Target, a TPM domain-containing protein from Alcaligenaceae (possibly one domain of it): MAGNKLINSLGITQLSGVLIKRKYFNDRAVAELESYIRESETKHKAELVVAIETLPPSGQTLSQERALEVFGRLRVWDTPLNSGVLLYINLSVRTIEIIADRGIEVSNASWQSVCSGISTHFAQKQYMIGLKKGIEEITELLAENHMEDIENPEENRLSNKPHFL

Starting design, a 91-residue minibinder: QRRERERERRRRLKEELKRRRERFNSGDLSDDEQIALSREMLEIAAQFYPSGGMHTYMSKLLDEAVGGSPSERELFFRTMRVFLKVFLEQL

Co-folded model of the target and the binder:
Amino acid sequence: MAGNKLINSLGITQLSGVLIKRKYFNDRAVAELESYIRESETKHKAELVVAIETLPPSGQTLSQERALEVFGRLRVWDTPLNSGVLLYINLSVRTIEIIADRGIEVSNASWQSVCSGISTHFAQKQYMIGLKKGIEEITELLAENHMEDIENPEENRLSNKPHFL
Amino acid sequence: QRRERERERRRRLKEELKRRRERFNSGDLSDDEQIALSREMLEIAAQFYPSGGMHTYMSKLLDEAVGGSPSERELFFRTMRVFLKVFLEQL
Repeated sequence: MAGNKLINSLGITQLSGVLIKRKYFNDRAVAELESYIRESETKHKAELVVAIETLPPSGQTLSQERALEVFGRLRVWDTPLNSGVLLYINLSVRTIEIIADRGIEVSNASWQSVCSGISTHFAQKQYMIGLKKGIEEITELLAENHMEDIENPEENRLSNKPHFL
Repeated sequence: QRRERERERRRRLKEELKRRRERFNSGDLSDDEQIALSREMLEIAAQFYPSGGMHTYMSKLLDEAVGGSPSERELFFRTMRVFLKVFLEQL
């Protein structure tokens, strides 16, 4: 009986991310989020990638380890100014990670503050509110700290759509 | 030809990286040895993407780990293992 309870608990955890996506990230919500990301990139020269994962990390994988894997696989590092920023979200365990490439001069404390703000909203099931505010805060940080005057900026090399993993 | 020499060079670098990764994963290294080996592997990785890449982010983490606690260094070593896995898969 105890072993069956543990198995059922793990299954419920895996389903919670899928159910959160289904309930809170319908097509309208996703289009709204994409619009926020696109608007953000009009205000800074960085390349913001948002990745949202529904299943919990496998085994003993830490969220920052998974975020690094996603950063690599989505090629967030592949920008001409080393200006890629990943906002990684795992819905099932409600973790948030930000990885900013070397060209971004924003402190780790500032990124941690953004992540904490999003996490607070997620704890209240305010997923879209938290994400929108998080993107706005990231945008403000990037606009303040990524201000090289590039007369012919290269086209955005990374997708503006949120990536659901 | 020039393209064949470049392909051979990249193959050698990839094998050098794989051998070091194997040693890194062996469990037989001190923290100082793991740090030194991580630096070597990041230098090899840089030769694949000289203008930038995941290795530049990992170099920042390495510098932070050098001055860190034993637990912060262990977190870096775990992260380095993830980096090597992803980096080699993308080559």

The target site comprises the helical residues Q64, E65, L68, E69, F71, G72, R73 and N108, the strand residues I99 and A100, and the loop residues Q60, L62, R75, W77, D101 and R102. All structures and outcomes here are computed, and none has been tested experimentally. Each candidate carries substitutions in the binder and is compared with the reference, the best design so far. The starting design, the initial reference, has no reliably modelled position on the target.

The first candidate carries E89→Q in binder helix 4, where the glutamate has no assignable contacts. Removing its charge is computed to be unfavorable. The binding mode remains undefined, so contacts offer no explanation.

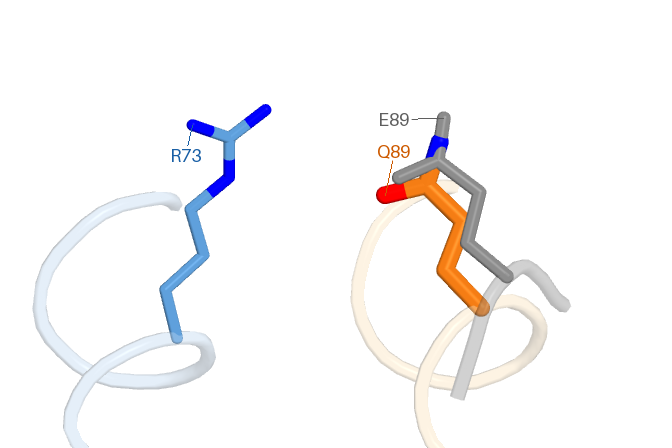
E89→Q near target R73, with the old side chain in gray, the new one in orange and target residues in blue. The close-ups each come from a single predicted structure, whose polar contacts are dashed; the discussion ignores those that don't recur across predictions.

G53→F, in a binder loop, is paired with R78→E in helix 4; neither original residue has a known partner. The calculation disfavors the pair. This candidate also lacks a dependable placement, leaving the cause open.

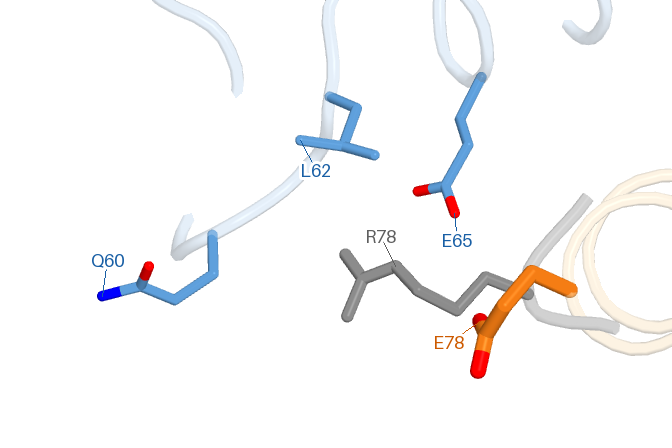
R78→E with target Q60, L62 and E65.

M58→K in helix 3 and F83→G in helix 4 replace hydrophobic residues with no established target contacts. Together they are predicted to diminish binding. No credible complex emerges to show why, although glycine generally destabilizes helices.

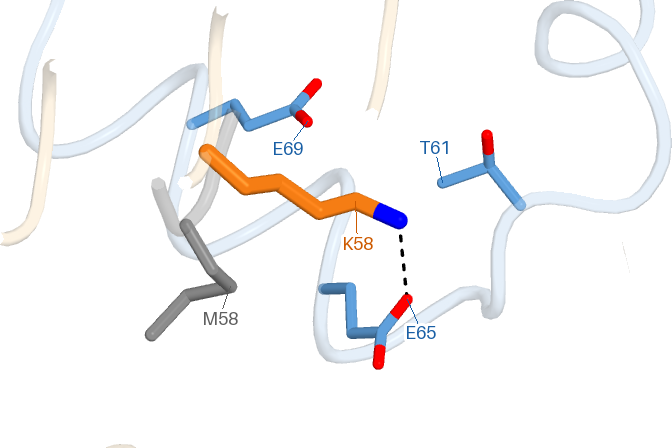
M58→K with target T61, E65 and E69, the old binder overlaid on the new pose.

S51→R in the loop and T56→S in helix 3 again alter residues without defined partners. The combination is predicted to boost binding and becomes the reference. The binder now has a defined placement, with R51 grazing target N82 and S56 resting against target R102. These modest contacts do not clearly explain the gain, and neither substitution can be credited alone.

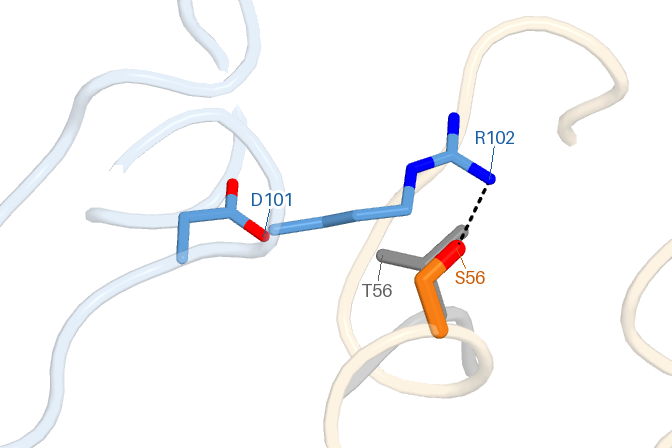
T56→S with target D101 and R102.

Y49→L and G52→E both alter the loop, where Y49 lies against target W77 and G52 lightly touches target N82 and R102. The pair is strongly disfavored by the calculation. The placement becomes uncertain again, perhaps because leucine cannot reproduce the aromatic contact or because the loop needs glycine's flexibility.

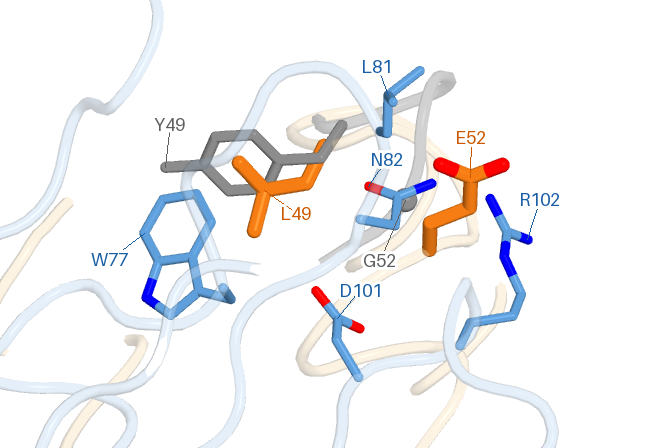
G52→E and Y49→L, overlaid on the earlier pose, with target W77, L81, N82, D101 and R102.

The next candidate combines R78→G and E89→V. R78 forms a salt bridge with target E65, hydrogen-bonds to the backbone of target Q60 and lies against target L62, while E89 pairs with target R73. The result is computed to be highly unfavorable. No reliable binding mode survives, plausibly because helix 4 loses its charge pairing at both positions.

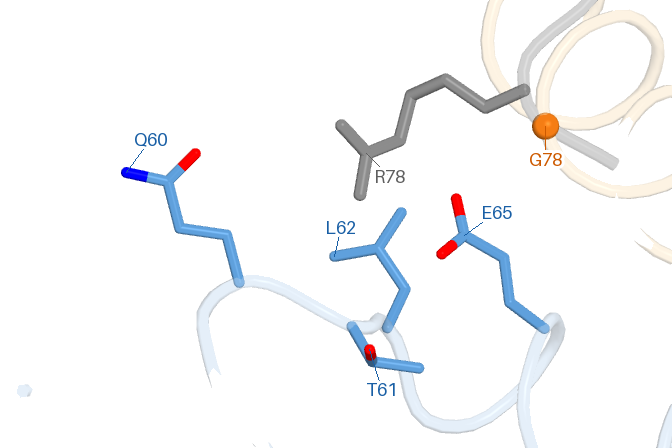
R78→G, overlaid on the earlier pose, with target Q60, T61, L62 and E65.

G53→S accompanies R78→S, changing a loop glycine that brushes target W77, N82 and D101 and the arginine that engages target Q60, L62 and E65. Predicted binding diminishes sharply. The complex is no longer well defined. Serine lacks arginine's reach and charge, though the loop change may also contribute.

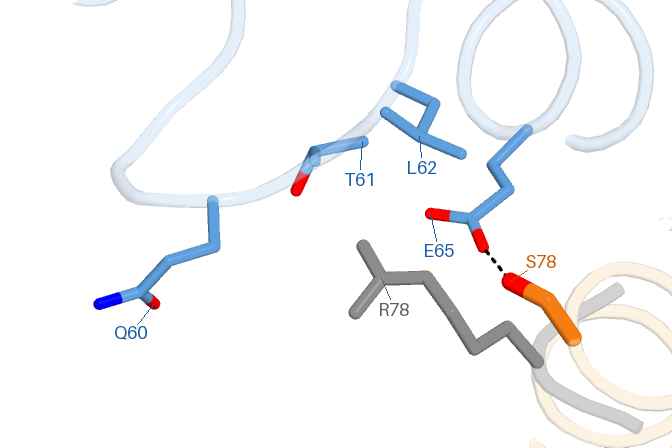
R78→S with target Q60, T61, L62 and E65.

R78→Y alone places an aromatic ring where arginine meets target Q60, L62 and E65. The calculation strongly disfavors it. Because this single change is enough to unsettle the complex, bulk apparently cannot replace a flexible, positive side chain beside target E65. Loss of the arginine could likewise account for the two preceding results.

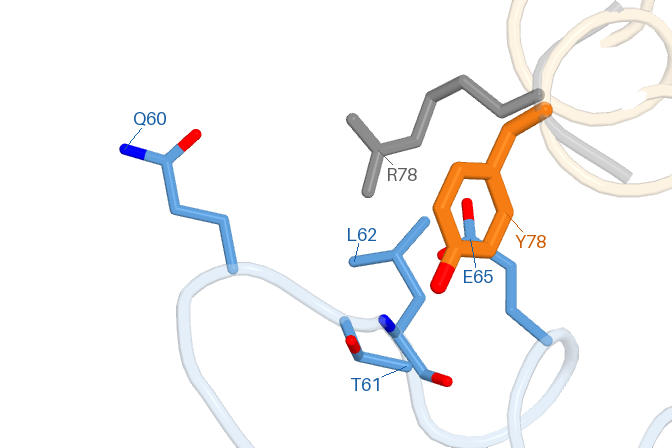
R78→Y, overlaid on the earlier pose, with target Q60, T61, L62 and E65.

M54→F changes a helix 3 methionine that sits against target L68, G72 and W77. It is predicted to boost binding substantially and is carried into the reference. F54 keeps those partners and adds target F71, while binder Y57 gains contact with target F71 and binder M58 with target L68. The ring probably helps seat helix 3 on this nonpolar patch, where glycine leaves room for a large side chain.

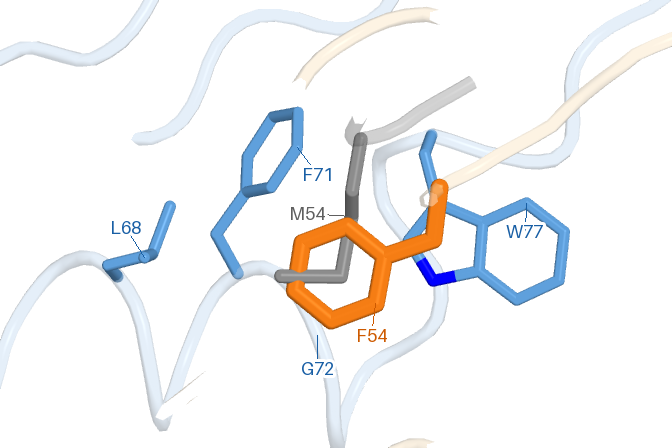
M54→F with target L68, F71, G72 and W77.

S59→Y in helix 3 is combined with T79→L in helix 4. S59 has no persistent target contact, and T79 touches target L68. The pair is computed to be favorable, and both substitutions join the reference. Y59 still has no steady partner, whereas L79 spreads across target Q64, E65 and L68. Broader nonpolar packing by leucine is a plausible reason, but its effect is not isolated.

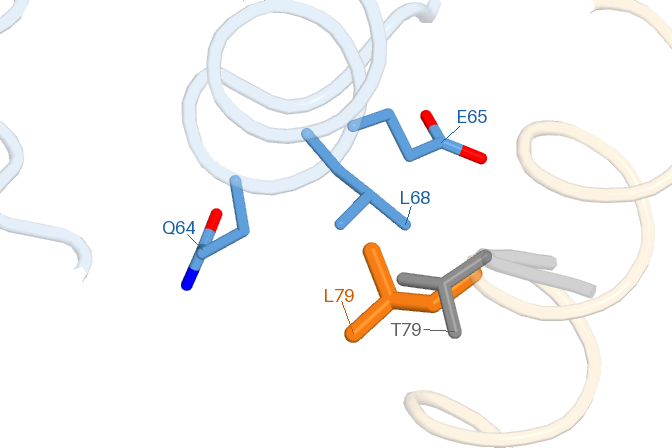
T79→L with target Q64, E65 and L68.

F54→Q and L79→A replace the ring contacting target L68, F71, G72 and W77 and the leucine contacting target Q64, E65 and L68. This candidate is predicted to diminish binding greatly. Q54 retains only target W77, A79 scarcely reaches target L68, and binder K60 loses target R102. One polar and one short side chain likely leave the hydrophobic patch poorly covered.

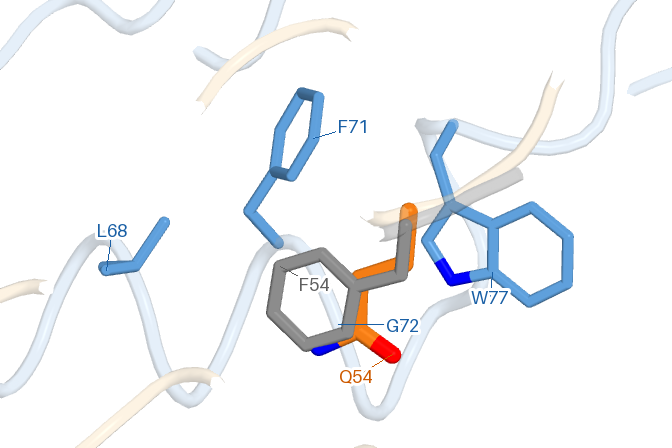
F54→Q with target L68, F71, G72 and W77.

L79→M is paired with K85→M in helix 4. L79 covers target Q64, E65 and L68, and K85 forms a salt bridge with target E69 while lying near the like charge of target R73. The calculation finds the pair highly unfavorable. The binder shifts: M79 meets target F71, M85 rests on target E69, and binder F54 and Y57 both lose target L68, with F54 also leaving target F71. The disrupted packing probably explains the decline, though either substitution could trigger it.

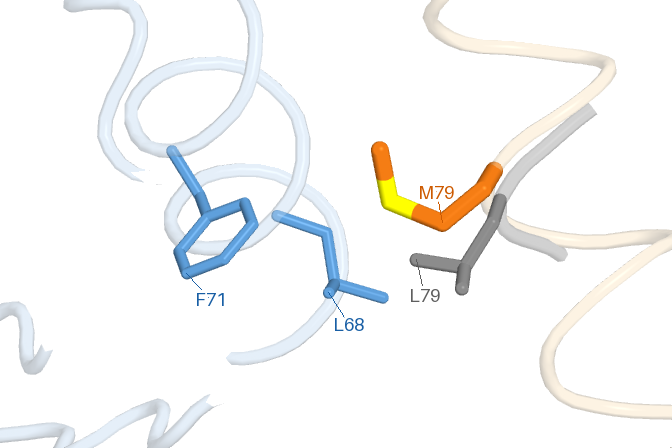
L79→M with target L68 and F71, the old binder overlaid on the new pose.

F54→M and S56→P alter helix 3, where F54 contacts target L68, F71, G72 and W77 and S56 contacts target R102. Predicted binding is essentially unchanged, and the reference stands. M54 gives up target F71, while P56 keeps target R102 and adds target N82. Binder Y57 also reaches target A100, and binder E64 hydrogen-bonds to target N108. Proline may be tolerated because it falls near the start of the helix.

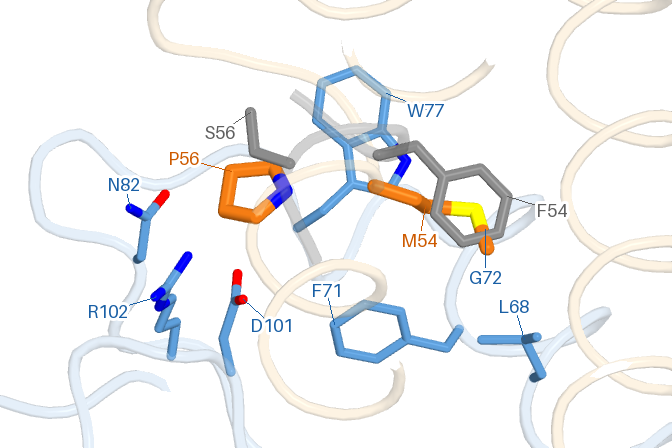
F54→M and S56→P with target L68, F71, G72, W77, N82, D101 and R102.

F54→M by itself removes the same ring from target L68, F71, G72 and W77. The change is computed to be neutral, implying that the proline also matters little. M54 again loses only target F71, and binder E64 again bonds to target N108. The earlier advantage of phenylalanine thus seems to depend on context; with L79 and Y59 present, methionine may provide enough packing.

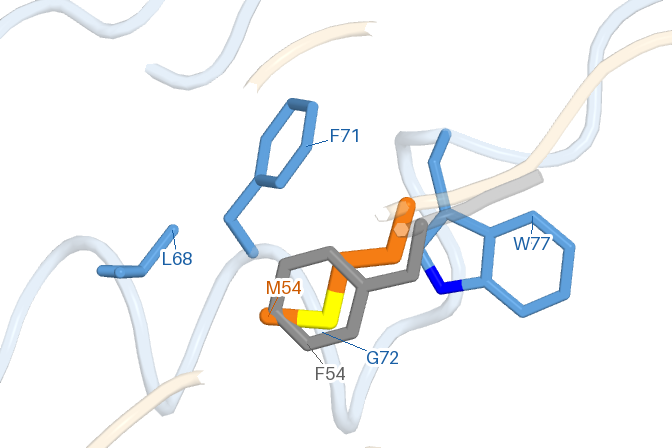
F54→M with target L68, F71, G72 and W77.

E89→R and Q90→A alter the end of helix 4, where E89 pairs with target R73 and Q90 hydrogen-bonds to the backbone of target G72. The calculation neither favors nor disfavors them. Neither new residue holds a lasting contact, although the bond between binder E64 and target N108 appears. Tolerance of even a charge reversal suggests that these terminal interactions contribute little.

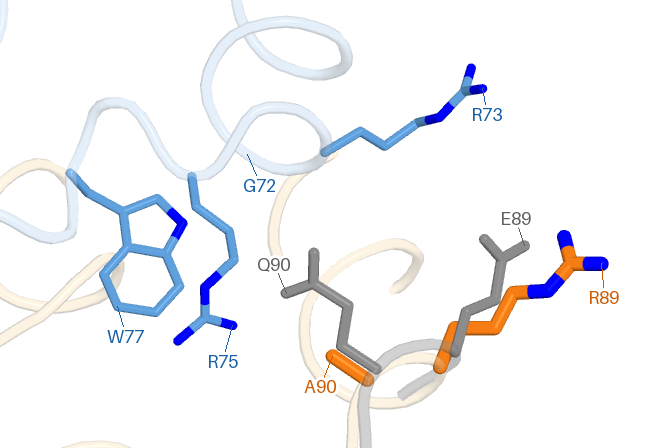
Q90→A and E89→R with target G72, R73, R75 and W77.

K85→Y replaces the lysine lying between target E69 and R73. It has no appreciable effect on predicted binding. Y85 only skims target R73. Binder K60 trades target R102 for a hydrogen bond to target N108, binder D63 pairs with target R102, and binder Y57 reaches target A100. These contacts and relief of repulsion may offset the lost salt bridge, which suggests that losing the lysine's charge does not by itself explain the double-methionine result.

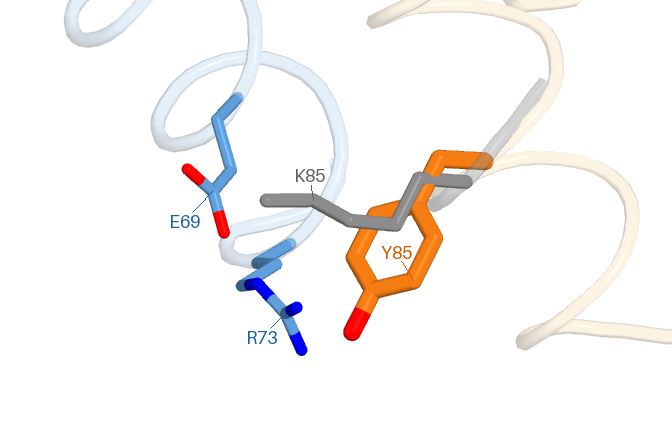
K85→Y with target E69 and R73.

E64→D in helix 3 and Q90→N shorten side chains that, respectively, graze target N108 and bond to the backbone of target G72. The computed effect is negligible. Neither shorter residue keeps a steady contact, so both original interactions appear dispensable.

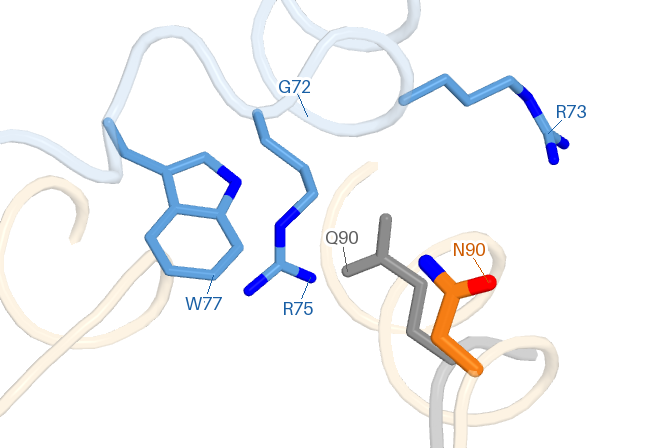
Q90→N with target G72, R73, R75 and W77.

E89→Q and Q90→Y change the residues that engage target R73 and the backbone of target G72. The calculation rates this candidate about level with the reference, which is retained. Q89 hydrogen-bonds to target R73, Y90 keeps the backbone bond and adds packing against target W77, and binder E64 bonds to target N108. Extra contact at this edge apparently brings no net benefit.

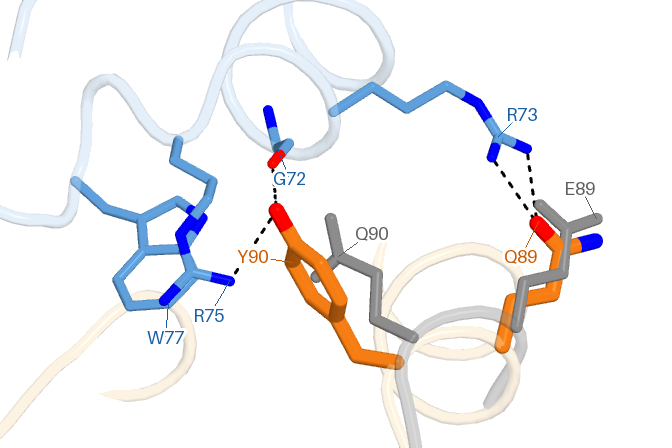
Q90→Y and E89→Q with target G72, R73, R75 and W77.

The best design overall carries S51→R, M54→F, T56→S, S59→Y and T79→L. It has a confidently modelled interface and is predicted to bind far better than the starting design.

Final design: QRRERERERRRRLKEELKRRRERFNSGDLSDDEQIALSREMLEIAAQFYPRGGFHSYMYKLLDEAVGGSPSERELFFRLMRVFLKVFLEQL

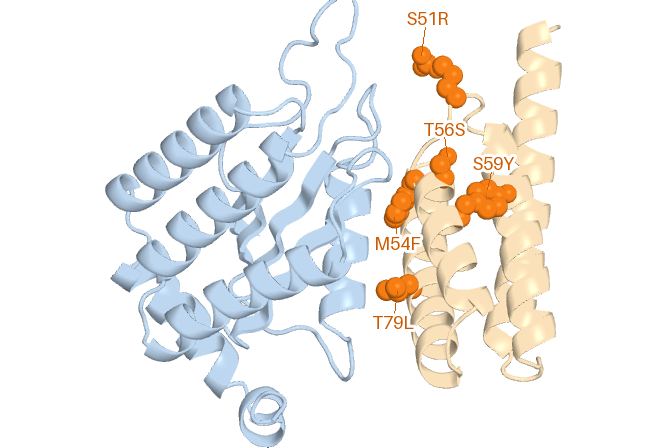
The final complex, with the target in pale blue, the binder in pale orange and side chains that differ from the start as orange spheres.

The predictions favor a binder that covers target L68, F71, G72 and W77 with nonpolar side chains from helices 3 and 4. Binder position 54 suits phenylalanine, or methionine once L79 and Y59 are present, and position 79 suits leucine. Binder Y57, M58, V82 and V86 complete this modelled surface. Beside it, the predictions favor arginine at binder position 78, pairing with target E65 and reaching the backbone of target Q60; every replacement tried there is disfavored.

Other changes to avoid, each seen only in combination, are glutamine at 54 with alanine at 79, methionine at both 79 and 85, and replacement of Y49 or the loop glycines. Once the central packing is established, binder positions 56, 64, 85, 89 and 90 accept some variation, and adding or removing their peripheral contacts makes little predicted difference.